# Nanobody variants against a BolA-like protein

Target, a BolA-like protein: MTAFPKFLLCAFVMVTSNDLSKKLEEAFNATYVQVEDNSDGCGNKFSVIVVSAAFEGQGLLQRQRAVNEVLRDEMATIHALQMKTWTPAQFEQKKSQGSAEN

Starting nanobody, numbered sequentially along the chain: EVQLVESGGGLVQPGGSLRLSCAASGFTLSHYIMSWVRQAPGKGLEWIGRILARGTLRYNPSLESLVTISRDNSKNTLYLQMNSLRAEDTATYYCARTAIIISPSGTSYKMDVWGQGTTVTVSS

Backbone model:
Amino acid sequence: MTAFPKFLLCAFVMVTSNDLSKKLEEAFNATYVQVEDNSDGCGNKFSVIVVSAAFEGQGLLQRQRAVNEVLRDEMATIHALQMKTWTPAQFEQKKSQGSAEN
Amino acid sequence: EVQLVESGGGLVQPGGSLRLSCAASGFTLSHYIMSWVRQAPGKGLEWIGRILARGTLRYNPSLESLVTISRDNSKNTLYLQMNSLRAEDTATYYCARTAIIISPSGTSYKMDVWGQGTTVTVSS
Repeated sequence: MTAFPKFLLCAFVMVTSNDLSKKLEEAFNATYVQVEDNSDGCGNKFSVIVVSAAFEGQGLLQRQRAVNEVLRDEMATIHALQMKTWTPAQFEQKKSQGSAEN
Repeated sequence: EVQLVESGGGLVQPGGSLRLSCAASGFTLSHYIMSWVRQAPGKGLEWIGRILARGTLRYNPSLESLVTISRDNSKNTLYLQMNSLRAEDTATYYCARTAIIISPSGTSYKMDVWGQGTTVTVSS
């Protein structure tokens, strides 16, 4: 058991946003990864953006399945995972839309 | 058409330096894992190193002090700088693209595009 004082604020912190980011970047050779911990650091709710050429030609369901497979071990402790799985072209389109919106 | 074309090989004296180029066409080089590999006469393939999409470099530890991999995304070109060359560095040098393949059975890596190679001869 690896208990810490901050363990009293959460049941147990098994997964960090950095752990997810590194794993997703390696698995997909991602050009961009963003991971937000939505659980105030407890490691059970995350939002992720993964951008990779590996998603080209893949439907949304196939992309989500690939992410779930890569994170199979982590999914044991994650209660909620929201994901955006974009190709580099889709990511550039999203950035242009965001920049134009102000 | 997806293509890789190496250039810059030739005859060089021991202790010399050489920069190889790998021009990519038909795809964006910075979206893939790009590698340099060499094959000395009568030997198997020896991995030199690779550059990931985000620019992270990994080298064969035995060659790390002798080589530098870089890329120029505006020219869609990969480079291999070699210094302090020795006779044992005589080889044909290849660049290769690695794609990640997503399938129902999982993800895998495949070196799916290779250049023709450029020959470096280190001779006194």

None of these binders was made or assayed; all structures and binding effects are predictions.

## Step 1: Arg54 to Ser

Arg54, in the binder's CDR2, lay against target Glu25, Ala30 and Thr31 and formed a salt bridge with Glu25. With serine in its place, predicted affinity fell sharply, and the starting design remained the parent sequence. The variant could not be placed reliably on the target, but serine presumably lacked both the reach and the charge to stand in for arginine.

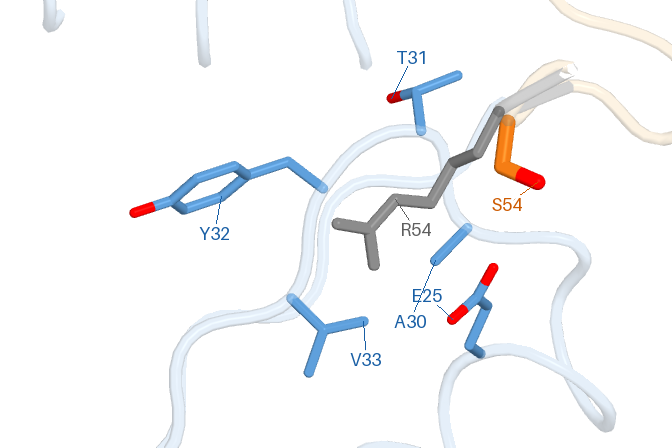
Arg54 to Ser, laid onto the starting pose, with the old side chain gray, the new one orange, and target residues including Glu25, Ala30 and Thr31 blue. Each close-up shows one of several predicted models, with close polar atoms joined by dashes; the description keeps to bonds found in a majority of the models.

## Step 2: Ile102 to Val

In CDR3, Ile102 sat among target Ala54, Phe55, Gln58 and Ala66. Compared with the parent sequence, the valine variant was predicted to be the weaker binder, and it was dropped. Its binding geometry was uncertain. Valine is only one carbon smaller, which suggests that this site needed to be filled closely.

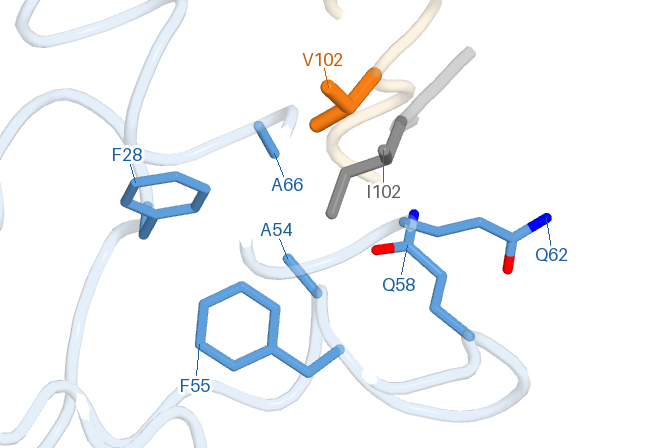
Ile102 to Val, near target Ala54, Phe55, Gln58 and Ala66.

## Step 3: Ile33 to Ser

Ile33 of CDR1 rested on Asn29, in a target loop. Replacement by serine was computed to destabilize binding, so isoleucine stayed. No dependable model of the complex emerged, though a small polar side chain would probably cover less of the asparagine.

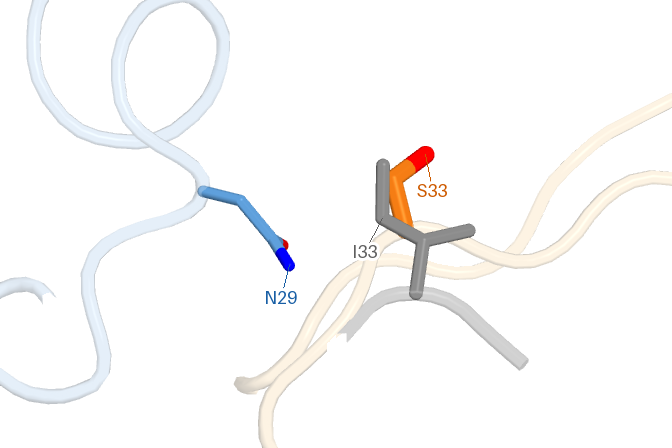
Ile33 to Ser, beside target Asn29.

## Step 4: Thr107 to Ile

Consider isoleucine in place of CDR3 Thr107, which only grazed target Phe28. This replacement improved predicted binding and entered the parent sequence.

Ile107 packed against target Phe28 and Val70, both in helices, and exchanging a hydroxyl for more hydrocarbon likely suited these nonpolar partners. Elsewhere, binder Leu52 gained contact with target Glu26, binder Tyr109 moved its hydrogen bond from the backbone of target Glu26 to that of Ala27, and binder Arg54 lost its salt bridge.

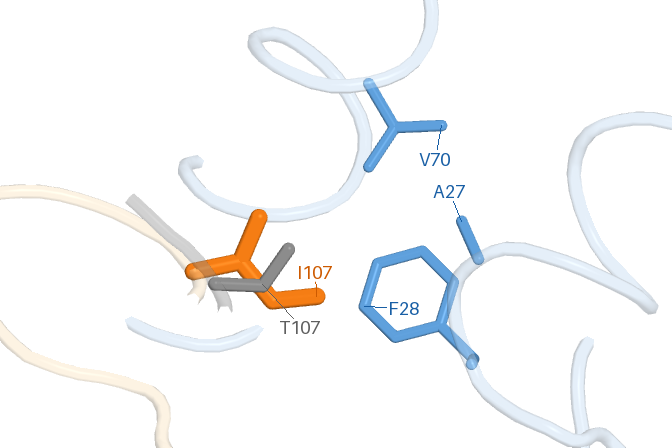
Thr107 to Ile, with target Ala27, Phe28 and Val70.

## Step 5: Ile100 to Pro

Ile100 of CDR3 contacted target Phe28, Asn29 and Ala54. For the proline variant, modelled affinity declined steeply, and the parent sequence was kept.

Pro100 still met Phe28 and Ala54 but missed Asn29. Binder Leu52 also lost target Asn29, and binder Ile107 lost target Val70, although Tyr109 regained its bond to the target's Glu26 backbone. Proline's ring may have both shortened the reach and constrained the loop.

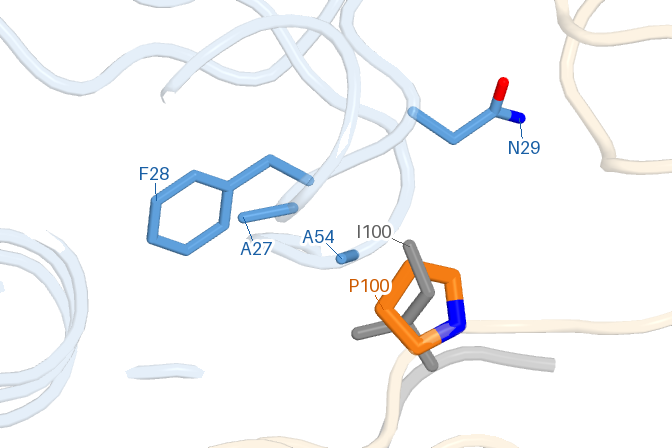
Ile100 to Pro, with target Phe28, Asn29 and Ala54.

## Step 6: Ile33 to Leu

Here leucine replaced the CDR1 isoleucine lying on target Asn29. The variant was expected to bind about as well as the parent sequence and was not adopted. Leu33 preserved the packing, while binder His31 lost a backbone hydrogen bond to the same asparagine. An aliphatic side chain of equal size was apparently enough.

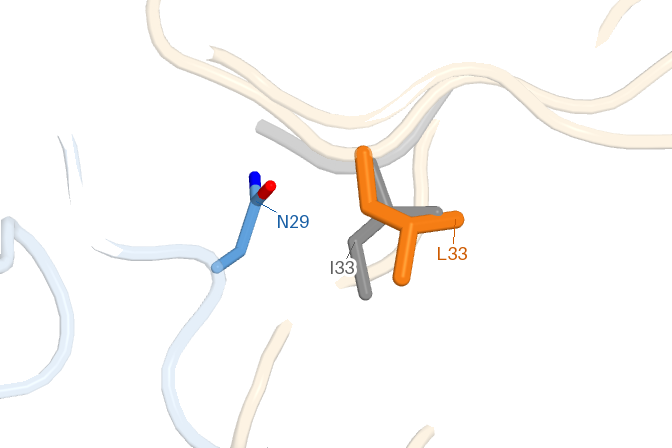
Ile33 to Leu, beside target Asn29.

## Step 7: Ile100 to Trp

Binder Ile100, seated against target Phe28, Asn29 and Ala54, was exchanged for tryptophan. The prediction was strongly destabilizing, and isoleucine was retained. There was no trustworthy pose to inspect, but the indole was plausibly too bulky for a site that, judging also from proline, was particular about shape.

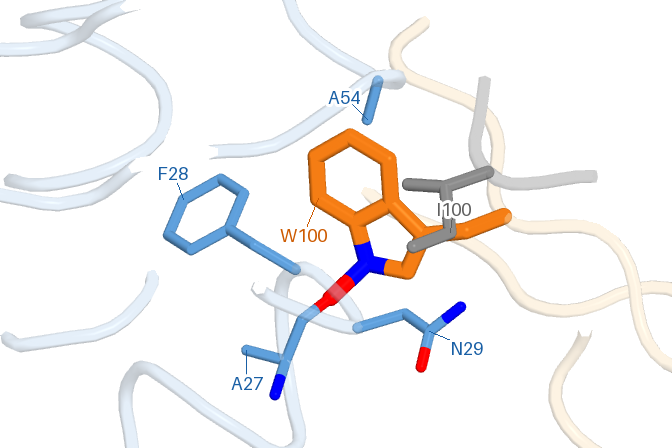
Ile100 to Trp, with target Phe28, Asn29 and Ala54.

## Step 8: Tyr109 to Arg

Take arginine in place of CDR3 Tyr109, which was hydrogen-bonded to the backbone of target Ala27. It strengthened modelled binding and was carried forward.

Arg109 bonded to the backbone of target Glu26 and formed a salt bridge with its side chain, a charge pairing that may explain the gain. Binder His31 picked up target Thr31, and binder Ile102 picked up target Phe28. In exchange, His31 lost its backbone hydrogen bond to target Asn29, and binder Leu52 stopped packing against Glu26 and Asn29.

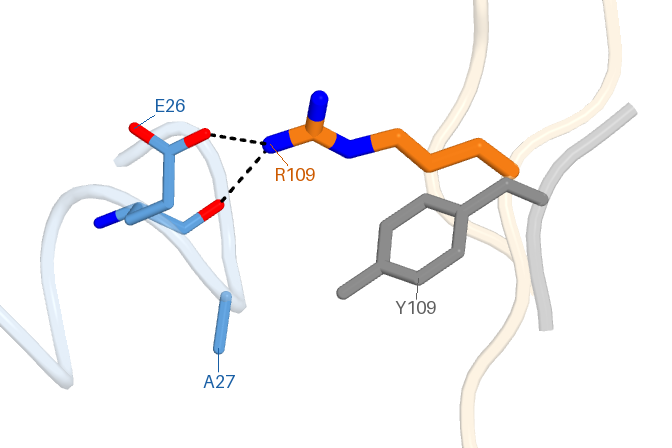
Tyr109 to Arg, with target Glu26 and Ala27.

## Step 9: Arg109 to His

The binder's new Arg109, which held both the backbone and the carboxylate of target Glu26, was changed to histidine. Computed affinity declined, so arginine stayed. His109 made no lasting contact with the target, probably because it is shorter and mostly uncharged at neutral pH.

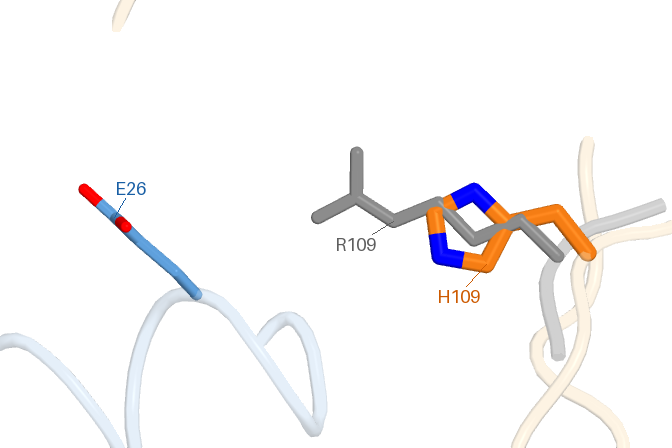
Arg109 to His, near target Glu26.

## Step 10: Arg50 to Tyr

Arg50 of CDR2 only brushed target Glu26. Against the parent sequence, the tyrosine variant was predicted to be an equally good binder, and it was left aside. Tyr50 was just as marginal at the interface. Binder Arg58 gained a salt bridge with Glu26, without evident net benefit.

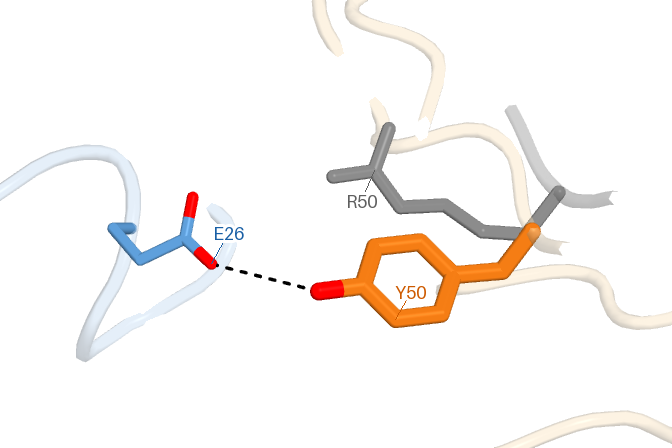
Arg50 to Tyr, near target Glu26.

## Step 11: Leu52 to Arg

By now, CDR2 Leu52 made only glancing contact with target Glu26 and Asn29. Replacement by arginine was computed to stabilize binding, and this variant became the parent sequence.

Arg52 formed a salt bridge with target Glu25, while binder Arg109 lost its bridge to Glu26. A long, positive side chain likely suited this acidic stretch of helix better than leucine, although the contacts alone do not explain why trading one bridge for another helped.

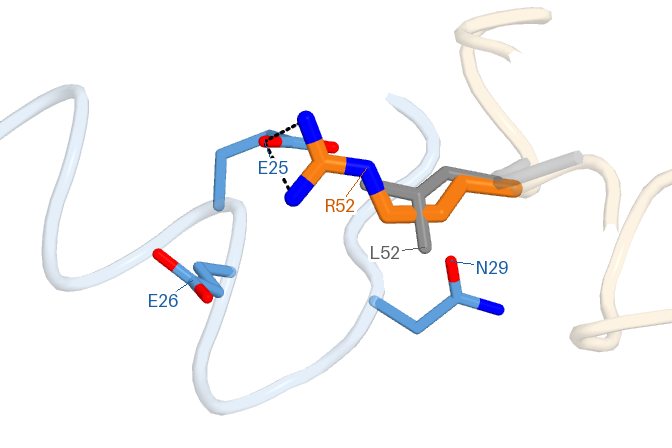
Leu52 to Arg, with target Glu25, Glu26 and Asn29.

## Step 12: Ile100 to Pro

Proline was tried at binder position 100 in the updated parent sequence, where isoleucine still touched target Phe28, Asn29 and Ala54. It greatly worsened predicted binding and was again discarded. Pro100 retained only Ala54, and the added arginines apparently could not compensate for the missing packing.

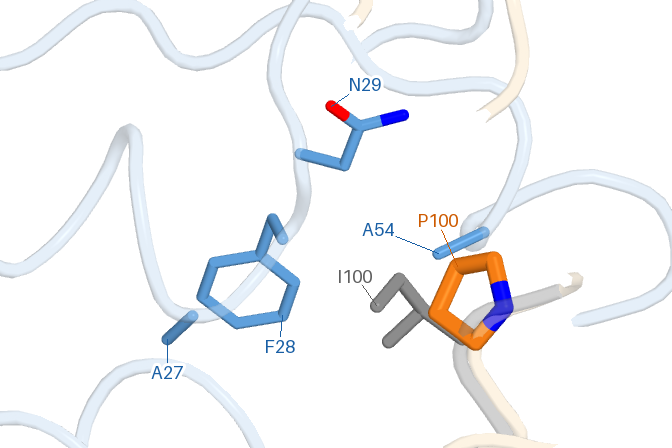
Ile100 to Pro, shown with target Ala27, Phe28, Asn29 and Ala54.

## Step 13: His31 to Tyr

His31 of CDR1 leaned on target Thr31 and Pro88. For the tyrosine variant, predicted affinity held steady, and histidine was kept. Tyr31 maintained both contacts and added a backbone hydrogen bond to target Asn29. Either ring seemed able to cover this surface.

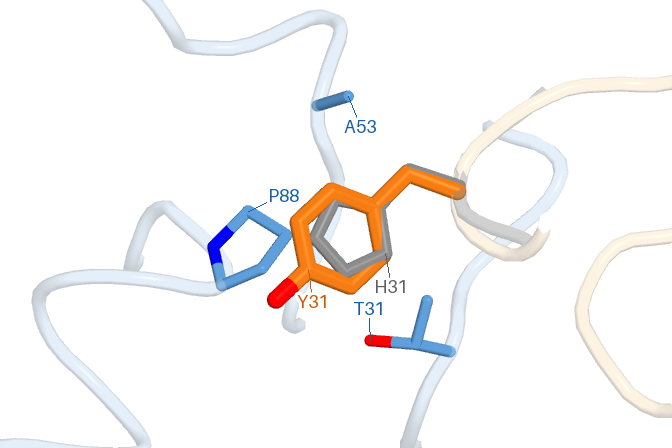
His31 to Tyr, with target Thr31, Ala53 and Pro88.

## Step 14: Tyr32 to Thr

The binder's Tyr32, also in CDR1, packed against the target's Ala53. Relative to the parent sequence, the threonine variant was modelled as the weaker binder and went no further.

Thr32 merely skimmed target Asn29, and binder Ile100 lost its contact with target Phe28. The aromatic ring may therefore have served twice, reaching the target and supporting CDR3.

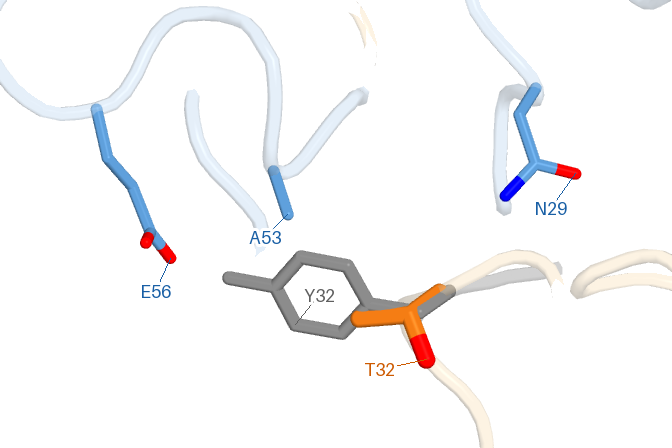
Binder Tyr32 to Thr, with target Asn29, Ala53 and Glu56.

## Step 15: Ile102 to Tyr

Tyrosine replaced CDR3 Ile102 amid target Ala54, Phe55, Gln58 and Ala66. The computed effect was severely destabilizing, and the parent sequence stood.

Of those four partners, Tyr102 kept only Ala66. Binder Tyr32 also came away from target Ala53, and binder Ile100 from target Phe28. The large ring probably did not fit and displaced its neighbors.

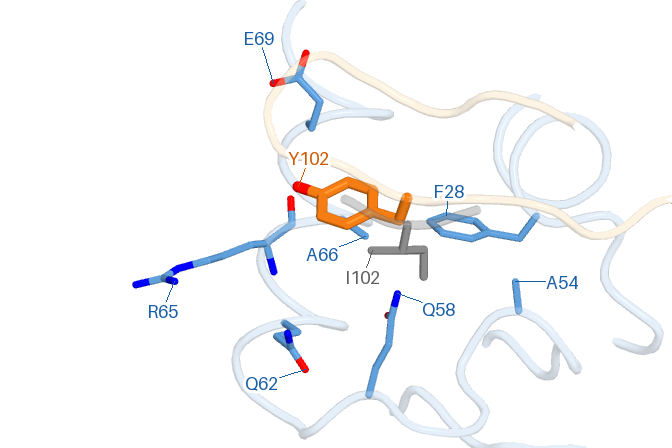
Ile102 to Tyr, with target Phe28, Ala54, Gln58 and Ala66.

## Step 16: Ser108 to Glu

Consider glutamate at CDR3 Ser108, a residue with no persistent target contact. It left predicted binding essentially alone and was not taken up. Glu108 found no steady partner either, so the added charge presumably lay clear of the interface.

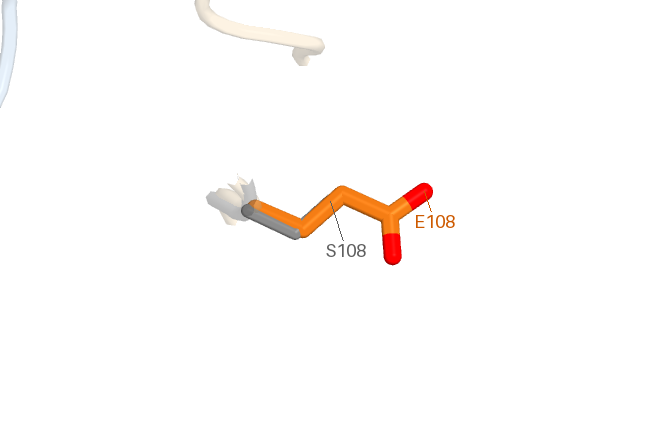
Ser108 to Glu, with no target residue near enough to be drawn.

## Step 17: Ile33 to His

Binder Ile33, still resting on target Asn29, was replaced with histidine. Modelled affinity dropped a long way, and isoleucine remained. His33 scarcely engaged the asparagine. Together with serine and leucine, this suggested a need for aliphatic bulk that a flat, polar ring could not supply.

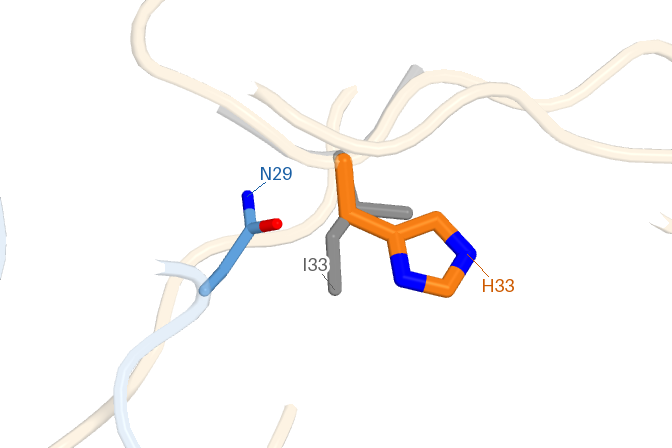
Ile33 to His, beside target Asn29.

## Step 18: Tyr32 to Val

Valine took the place of binder Tyr32, which lay against target Ala53. The variant was predicted to be a much weaker binder than the parent sequence and was rejected.

Like threonine, Val32 only grazed target Asn29, and binder Ile100 again lost target Phe28. Both short, branched side chains seemed unable to do the ring's job, though the contacts do not show why valine cost more.

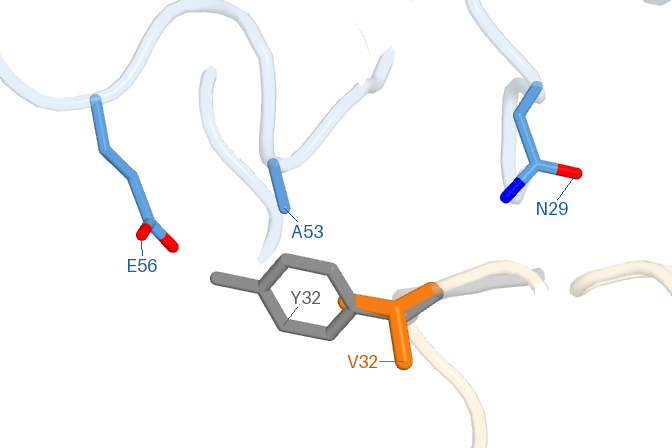
Binder Tyr32 to Val, with target Asn29, Ala53 and Glu56.

## The final design

The best design overall was the variant from step 11, combining Thr107 to Ile, Tyr109 to Arg and Leu52 to Arg. It was predicted to bind far better than the start, and its interface was modelled with confidence.

Final sequence: EVQLVESGGGLVQPGGSLRLSCAASGFTLSHYIMSWVRQAPGKGLEWIGRIRARGTLRYNPSLESLVTISRDNSKNTLYLQMNSLRAEDTATYYCARTAIIISPSGISRKMDVWGQGTTVTVSS

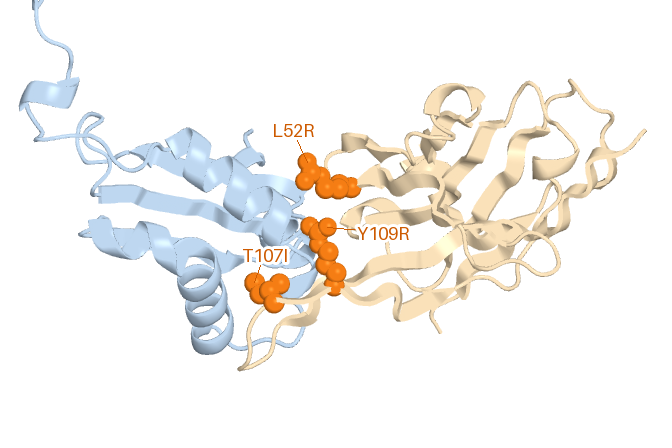
The whole final complex, with the target pale blue, the binder pale orange, and side chains that differ from the start as orange spheres.

## What this target wants from a binder

The predictions favored aliphatic CDR3 side chains over the largely nonpolar patch formed by target Phe28, Ala54, Phe55 and Ala66. Isoleucine was the best residue tried at binder positions 100, 102 and 107, with Ile107 ending up against Phe28 and Ala66. Fit appeared to matter as much as hydrophobicity, and the predictions argued against proline or tryptophan at 100 and against valine or, especially, tyrosine at 102.

Near the target's acidic Glu25 and Glu26, they favored arginine at binder positions 52, 54 and 109. In the final model only Arg52 made a salt bridge. Arg54 packed against target Glu25, Ala30 and Thr31, and Arg109 bonded to the Glu26 backbone, so length and hydrogen bonding probably counted alongside charge. Serine at 54 and histidine at 109 both weakened predicted binding.

In CDR1, the models preferred isoleucine or leucine at 33 over serine or histidine, covering the target Asn29 that binder Ala53 also held through a backbone hydrogen bond. They preferred tyrosine at 32 over short, branched residues, and accepted histidine or tyrosine at 31. Binder positions 50 and 108 made little or no contact with the target, and each tolerated the one replacement tried.